# A minibinder for a Nocardioides helix-turn-helix regulator

The target was a helix-turn-helix transcriptional regulator from Nocardioides.

Target sequence: MPETAPPTTPQASSTGAPTDGSTASTLALSAREAQVIGLIVQGLSNDEIAATVFLSINSVKTYIRTAYRKIGVTRRAQAVVWGMTHGFAPDQGNGSRPD

Starting binder sequence: PPPSEELDEEIDDIITKFPIDYYKEMGKKGIGFLRFLANEAPKDAEKAKKREHMVPESMKGKFKDFLKRLEAALAKKAAQ

Folding the sequences together gives this model.
């Protein structure tokens, strides 16, 4: 009888992946997530965001869902208010972007 | 996408557009009202309507348009 090892999935046990109310490193948005949140606060639609960052609309929606989980909101308007209070406000005064 | 998803996206668009304009006008002193809107307006447009006095005169027209669109979208969703 040939012995075939069962498939074994290595479970990457990341103890740095907290799942309970932790507010420090687990709230760090990825560069893409932060970029997308900033564009949301600027008033761009998902289609406009996708065109701006050269991603499919489904990818944009995925980044948005993940960002919402990290910042603890469930609606777009809540994410806008969060951004306004966390350095993503429309009049932040960083004028290095094209006028 | 299902019709309810389209209505949720419509509601999100409506309730996001006015807050951005309001923040540009009011700045940080408007945040409390915007937080109230983000949490309560999707549930019941009447709660937002009762707070019209929080809106500067220059924006009353935009706020009334926002309420009208929100009421229509919420009524459409409730009919489903």
């Amino acid at each position: 009888m040939p012995e075939t090892a069962p498939p074994t999935t290595p479970q990457a046990s990341s103890t740095g992946a907290p799942t309970d109310g932790s507010t420090a490193s687990t709230l760090a948005l990825s560069a893409r997530e932060a970029q997308v949140i900033g564009l949301i606060v600027q008033g761009l639609s998902n289609d406009e965001i996708a065109a701006t960052v050269f991603l499919s609309i489904n990818s944009v929606k995925t980044y948005i869902r993940t960002a919402y989980r990290k910042i603890g909101v469930t609606r777009r308007a809540q994410a806008v208010v969060w951004g306004m209070t966390h350095g993503f406000a429309p009049d932040q005064g960083n004028g290095s972007r094209p006028d | 996408p299902p019709p309810s998803e389209e209505l949720d996206e419509e509601i999100d668009d409506i309730i996001t557009k006015f807050p951005i304009d309001y923040y540009k006008e009011m700045g940080k002193k408007g945040i409390g009202f915007l937080r109230f809107l983000a949490n309560e307006a999707p549930k019941d447009a009447e709660k937002a309507k009762k707070r019209e006095h929080m809106v500067p005169e220059s924006m009353k027209g935009k706020f009334k348009d926002f309420l009208k669109r929100l009421e229509a979208a919420l009524a459409k969703k409730a009919a489903q």

All structures and effects on binding described here came from computational prediction, not from laboratory measurement.

## Helix 1 and neighboring helix 2

The first step changed I to V at position 20, in helix 1 of the binder. The isoleucine had lain in loose contact with target I40, V41, Q42, G43, V80, M84 and P90. Predicted affinity fell sharply against the parent, meaning the best design so far, here the starting one. The variant could not be placed reliably on the target, so its contacts were uncertain. Valine is one carbon smaller and may have fallen short of this largely nonpolar patch.

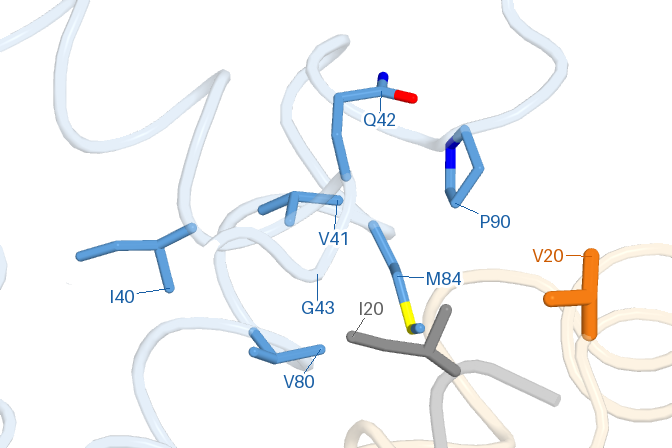
I to V at position 20, overlaid on the parent's pose, with the old side chain in gray, the new one in orange and target I40, V41, Q42, G43, V80, M84 and P90 in blue. Here and below, any dashes link polar atoms that lie close in one sampled model; some don't hold up in repeat predictions, and the text doesn't count them.

Next came K to S at position 28, in helix 2, where the lysine had no consistent contact with the target. Predicted binding stayed about the same, and the parent was retained. The serine found no partner either, which suggested that this side chain lay outside the interface.

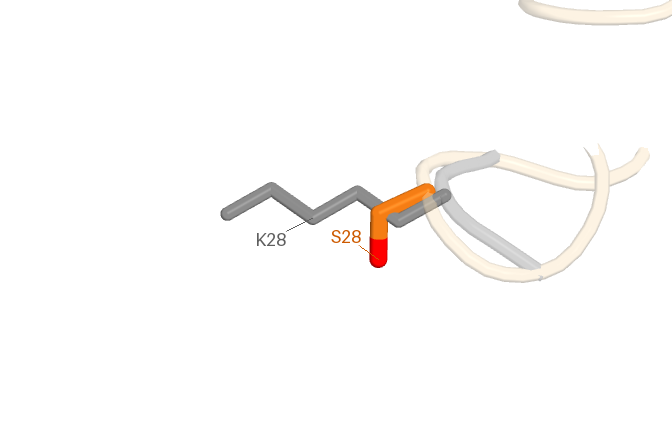
K to S at position 28, with no target residue near enough to be drawn.

In helix 1, I to V at position 15 shortened a side chain that had rested against target A77. The predicted effect was roughly neutral, and the substitution was not carried forward. Valine only grazed A77, so a close fit at this spot apparently contributed little.

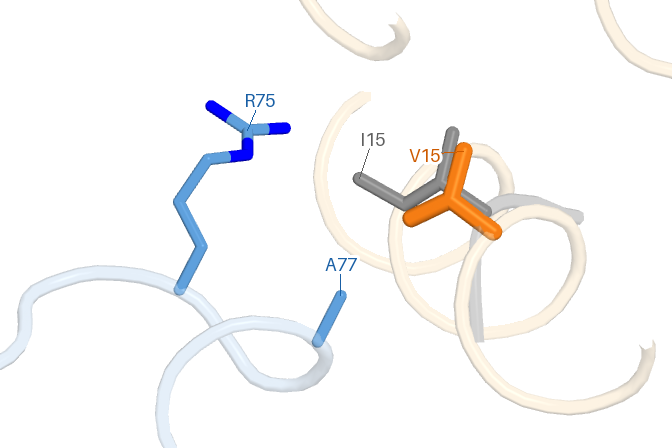
I to V at position 15, beside target R75 and A77.

I to W at position 20 put a large aromatic ring in place of the isoleucine that skirted target I40 to G43, V80, M84 and P90. This was predicted to weaken binding. The tryptophan did lie against M84 and P90, and it made a hydrogen bond to the backbone of target V41, so the contacts alone did not explain the loss. With both a smaller and a larger residue disfavored, the site may have suited the size and shape of isoleucine.

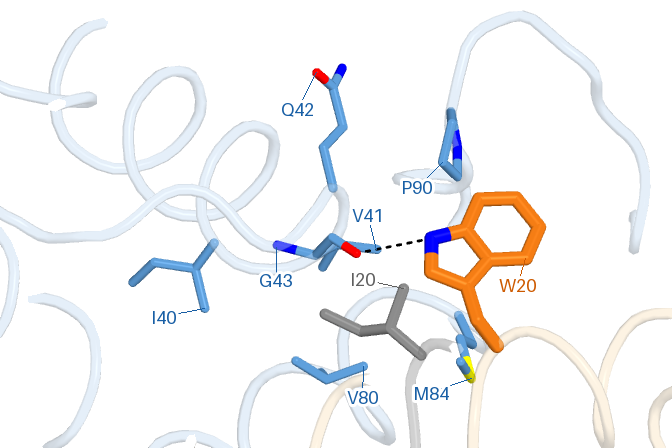
I to W at position 20, among target I40, V41, Q42, G43, V80, M84 and P90.

The following step was Y to Q at position 23, also in helix 1, where the tyrosine had covered target M84, A89 and P90. The predicted effect was negative. Glutamine still reached M84 and P90 but lost A89. A flexible, polar side chain was probably a poorer match than a flat ring for this nonpolar surface, where a target helix meets a loop.

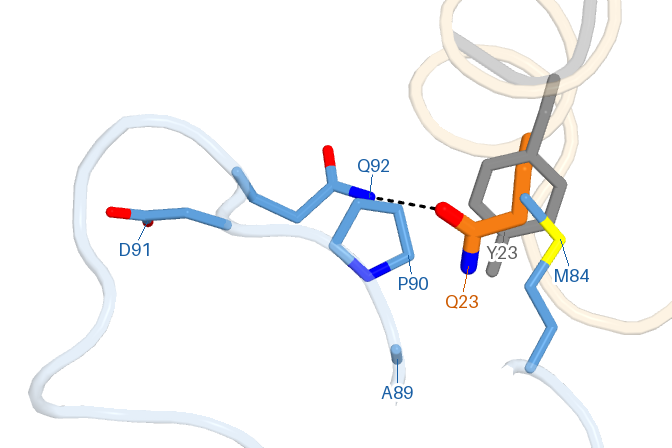
Y to Q at position 23, with target M84, A89, P90, D91 and Q92.

## Helix 1 along target R75 to P90

D to G at position 12 removed a side chain that had lain against target R76. Predicted affinity fell. Glycine kept only a faint contact with R76. The substitution took a negative charge away from the neighborhood of target R75 and R76, and glycine also tends to loosen helices; either could have accounted for the result.

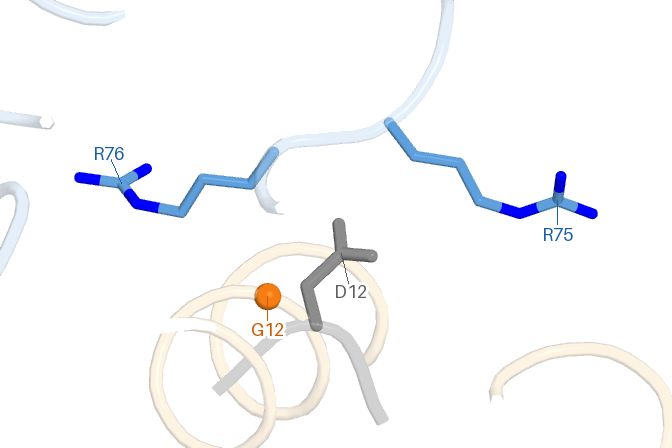
D to G at position 12, next to target R75 and R76.

D to Q at position 12 exchanged the same aspartate, beside target R76, for a longer, neutral amide. The change was expected to hurt binding. Glutamine stayed against R76 and formed hydrogen bonds to the backbone of target R76 and A77. Since glutamine is comfortable in a helix and preserved the contact, the missing charge was the simplest explanation it shared with glycine.

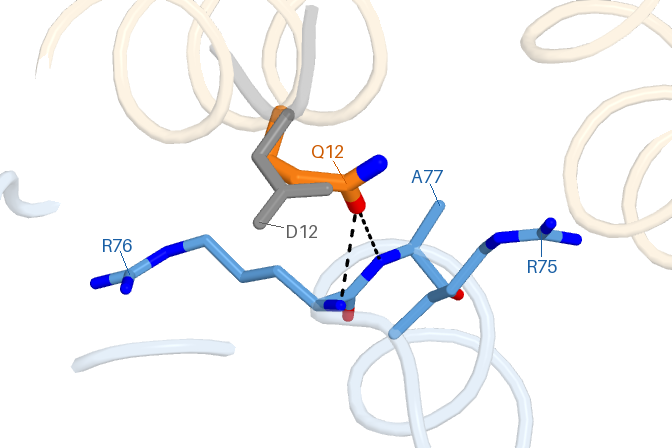
D to Q at position 12, with target R75, R76 and A77.

P to A at position 19 replaced a proline within helix 1 that had only brushed target M84. Predicted affinity rose greatly, and this variant became the parent. Alanine touched M84 just as lightly, but contacts shifted elsewhere. Binder D12 settled against target R75, while binder E9 lost its salt bridge to target K61 and binder R35 eased away from target V81. Proline lacks the backbone NH needed for helical hydrogen bonding, whereas alanine favors helices. The gain therefore probably came from a more regular helix 1 and the way it sat on the target.

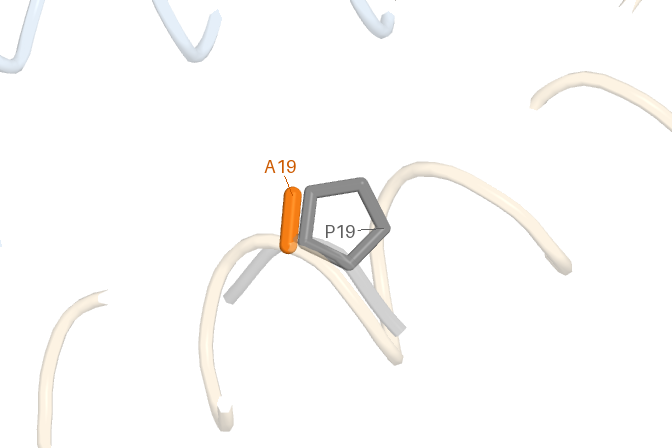
P to A at position 19, with no target residue close enough to appear.

On the A19 parent, Y to S at position 23 removed the ring that spanned target M84, A89 and P90. Binding was predicted to weaken. Serine held on to M84 alone, and the rest of helix 1 adjusted. Binder D12 traded its salt bridge with target R75 for a hydrogen bond to the backbone of target R76, and binder I15 lost its close contact with target A77. Binder T16 moved from target V80 to R76 and bonded to the A77 backbone. Serine was likely too short to hold this part of the helix against the target loop.

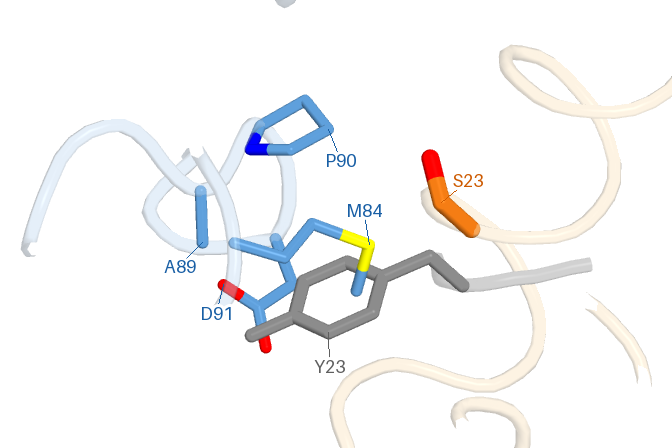
Y to S at position 23, facing target M84, A89, P90 and D91.

The next substitution was D to Y at position 12. In the parent, the aspartate sat against target R75 and R76 and formed a salt bridge with R75. The predicted effect was strongly negative. Tyrosine made a hydrogen bond to R75 and lay along R75 and target A77, but the salt bridge was gone and binder P42 lost its contact with R75. Removing the charge again seemed costly, and the bulky ring may also have displaced the arginine.

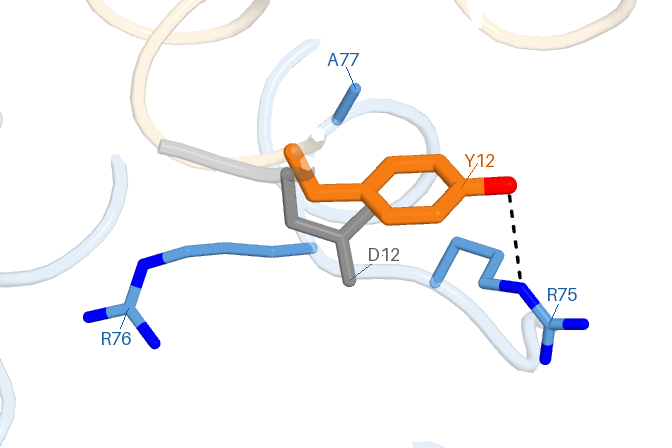
D to Y at position 12, alongside target R75, R76 and A77.

Y to I at position 23 put a branched aliphatic side chain where the tyrosine had met target M84, A89 and P90. Predicted affinity dropped. Isoleucine retained only M84. Binder D12 and I15 loosened from target R75 and A77, respectively, and binder T16 again left target V80 for R76 and the A77 backbone. Binder I20 gained a contact with target G43. Hydrophobic character alone did not seem sufficient at position 23 without the reach to cover the loop.

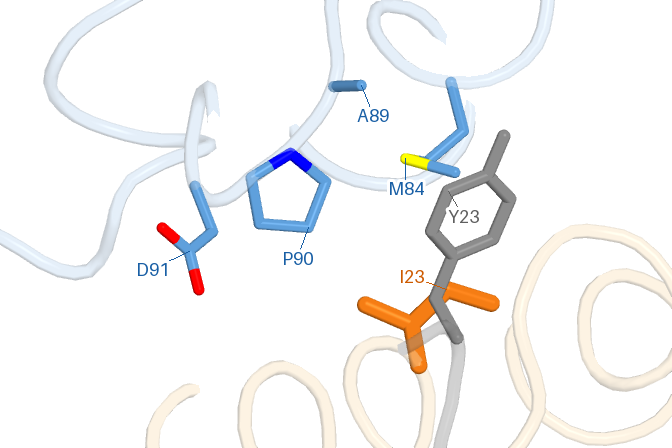
Y to I at position 23, near target M84, A89, P90 and D91.

A to R at position 19 introduced a long, charged side chain in place of the alanine that lightly touched target M84. This was expected to hurt binding severely. No dependable bound arrangement emerged, so no new contacts could be assigned. Arginine is generally at ease in helices, which pointed to its bulk or charge as the problem beside a mostly nonpolar stretch of the target.

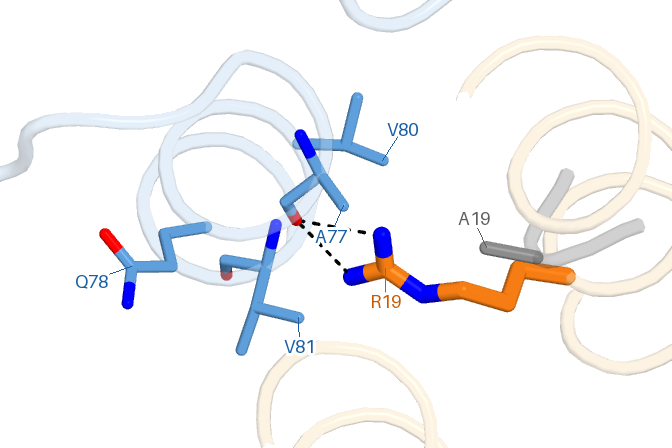
A to R at position 19, with target A77, Q78, V80 and V81.

T to D at position 16 altered a helix 1 residue that had leaned on target V80. Predicted affinity fell steeply, although the aspartate formed a salt bridge with target R76 and contacted target A77 and V80. One possible reason was the cost of stripping water from a carboxylate next to nonpolar side chains, which a salt bridge does not always repay. Repulsion from binder D12, one turn away, may have added to it.

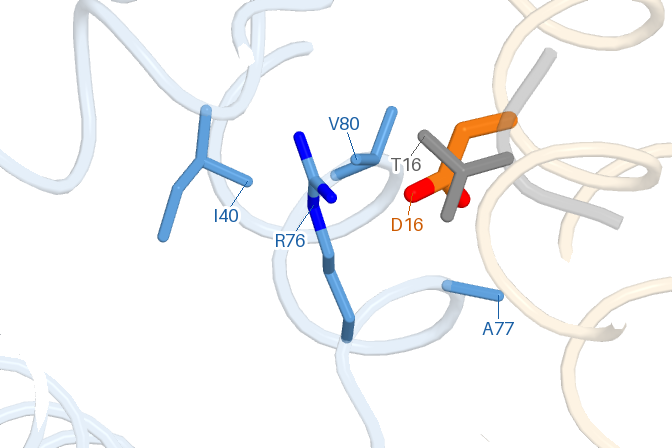
T to D at position 16, among target I40, R76, A77 and V80.

## Helix 2 and the surface around target V81 and M84

In helix 2, A to L at position 38 enlarged a residue that had sat against target A77 and Q78. The substitution was predicted to strengthen binding, and it joined A19 in the new parent. Leucine kept those contacts and extended to target V81, so it probably helped by burying more nonpolar surface. Binder D12 also gained hydrogen bonds to the backbone of target R76 and A77, as did binder T16 to that of A77. In exchange, binder T16 and I20 lost their close contacts with target V80 and P90, respectively, and binder N39 gave up its hydrogen bond to target Q78.

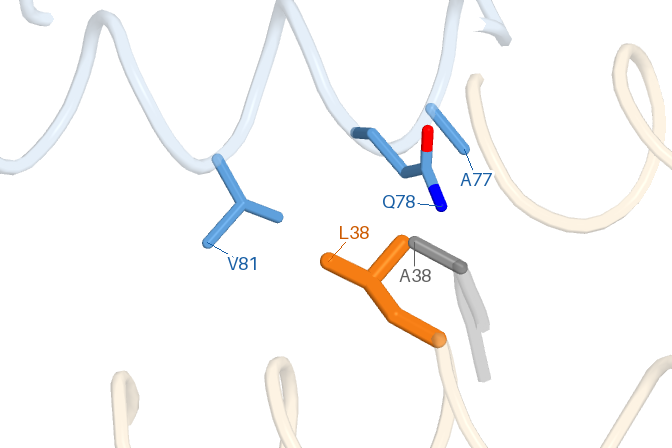
A to L at position 38, beside target A77, Q78 and V81.

One turn earlier, R to V at position 35 replaced an arginine that had only skimmed target V81 and T85. The predicted effect was negative. Valine kept just a light touch on V81. Such marginal contacts explained little, though valine's branching close to the backbone may have made helix 2 less stable.

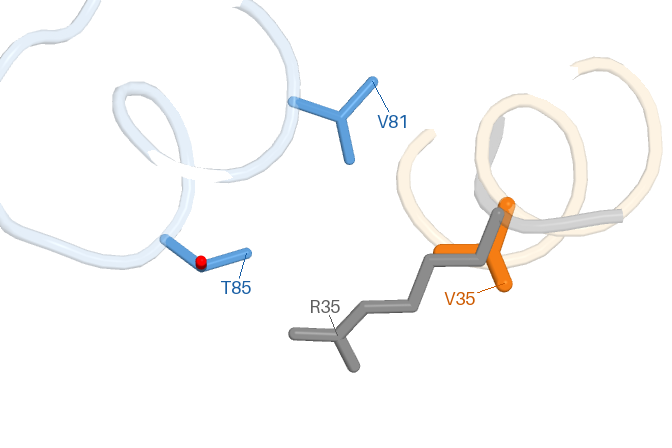
R to V at position 35, with target V81 and T85.

Back in helix 1, the next step was Y to L at position 23. In this parent the tyrosine lay over target M84, A89 and P90, and its backbone made a hydrogen bond to target Q92. Binding was predicted to weaken greatly. Leucine contacted only M84, and binder L34 lost its own contact with that methionine. As with isoleucine, an aliphatic side chain seemed unable to bridge the target's helix and loop.

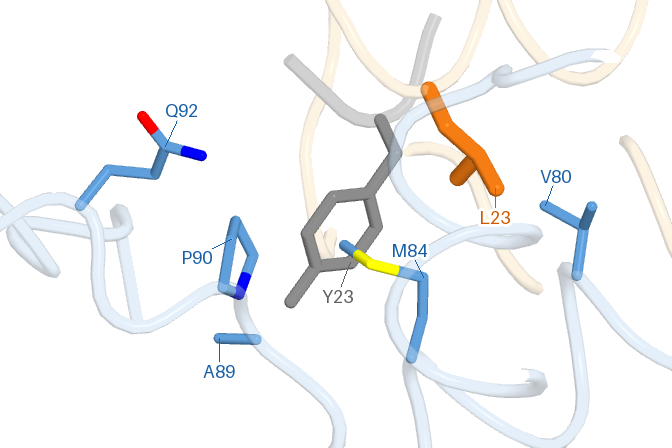
Y to L at position 23, near target V80, M84, A89, P90 and Q92.

Y to R at position 23 swapped the same tyrosine, with its contacts to target M84, A89, P90 and Q92, for a long, positively charged residue. Predicted affinity fell by a wide margin. Arginine reached target V41, M84 and P90, but the A89 contact and the bond to Q92 were missing. Binder K24 also came away from target P90, and binder D12 from target R76. Length apparently could not stand in for the shape of the ring, and none of the replacements had kept A89.

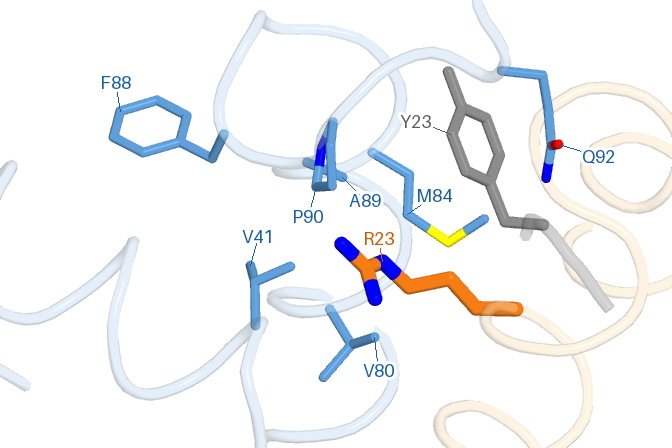
Y to R at position 23, surrounded by target V41, V80, M84, F88, A89, P90 and Q92.

L to Y at position 34 changed a helix 2 residue that had fitted against target V81 and M84. The predicted effect was large and negative. Tyrosine touched the same residues, but other contacts disappeared: binder I31 with target M84, binder I15 with target A77, and binder D12 with target R76. Losses on both binder helices suggested that the larger ring kept the surfaces from closing together.

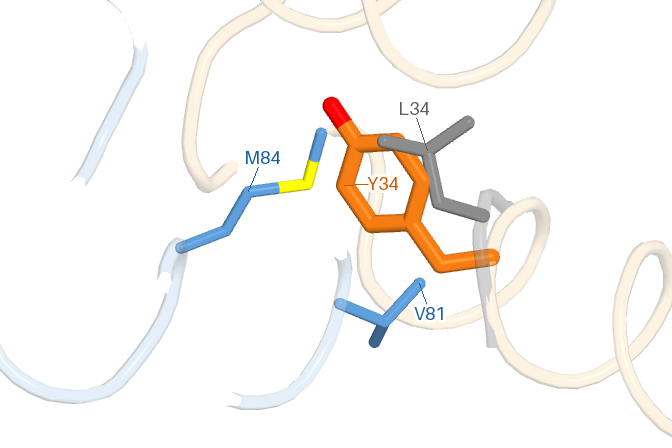
L to Y at position 34, against target V81 and M84.

R to G at position 35 removed the side chain that had lightly touched target V81 and T85. This was expected to hurt binding badly, and the parent was kept. Glycine made no lasting contact with the target. Arginine favors helices, valine less so and glycine much less, so the order of the outcomes here was consistent with an effect on helix 2 stability. A role for the lost positive charge could not be excluded.

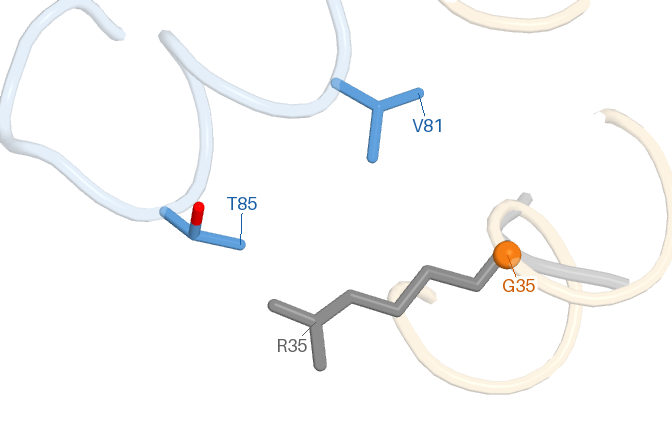
R to G at position 35, opposite target V81 and T85.

## The interface as a whole

The best design overall carried P to A at position 19 and A to L at position 38. It was predicted to bind far better than the starting design, and its interface was modeled with confidence.

Final binder sequence: PPPSEELDEEIDDIITKFAIDYYKEMGKKGIGFLRFLLNEAPKDAEKAKKREHMVPESMKGKFKDFLKRLEAALAKKAAQ

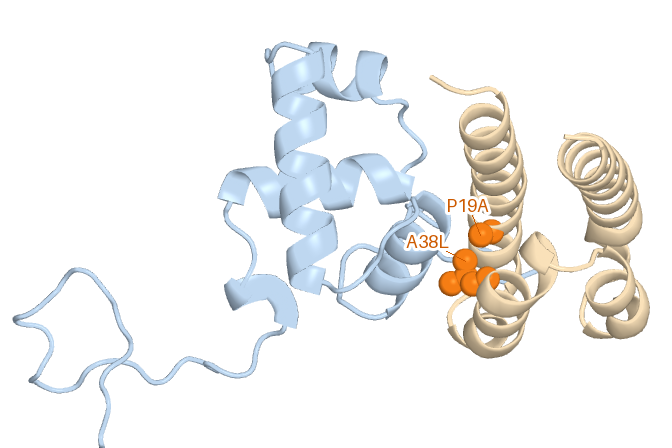
The final complex, with the target in pale blue, the binder in pale orange and the substituted side chains, A19 and L38, as orange spheres.

The predictions favored a binder that covered the target helix from A77 to T85 with well-fitted aliphatic side chains. Binder L38 lay over target A77, Q78 and V81, binder L34 over V81 and M84, and binder I31 over M84 and T85, with binder I20 against target V80. At one end of this patch, they favored the negative charge of binder D12 beside target R75 and R76. At the other, they favored the aromatic ring of binder Y23 across target M84, A89 and P90, with binder K24 also contacting the loop.

Residues with little direct contact mattered as well, as the predictions preferred a small helix former at binder position 19 and the helix-friendly arginine at 35. They were indifferent to valine at 15 and serine at 28. The choices to avoid, by these predictions, were neutral residues at 12, aspartate in place of threonine at 16, proline or arginine at 19, valine or tryptophan at 20, nonaromatic residues at 23, tyrosine at 34, and valine or glycine at 35.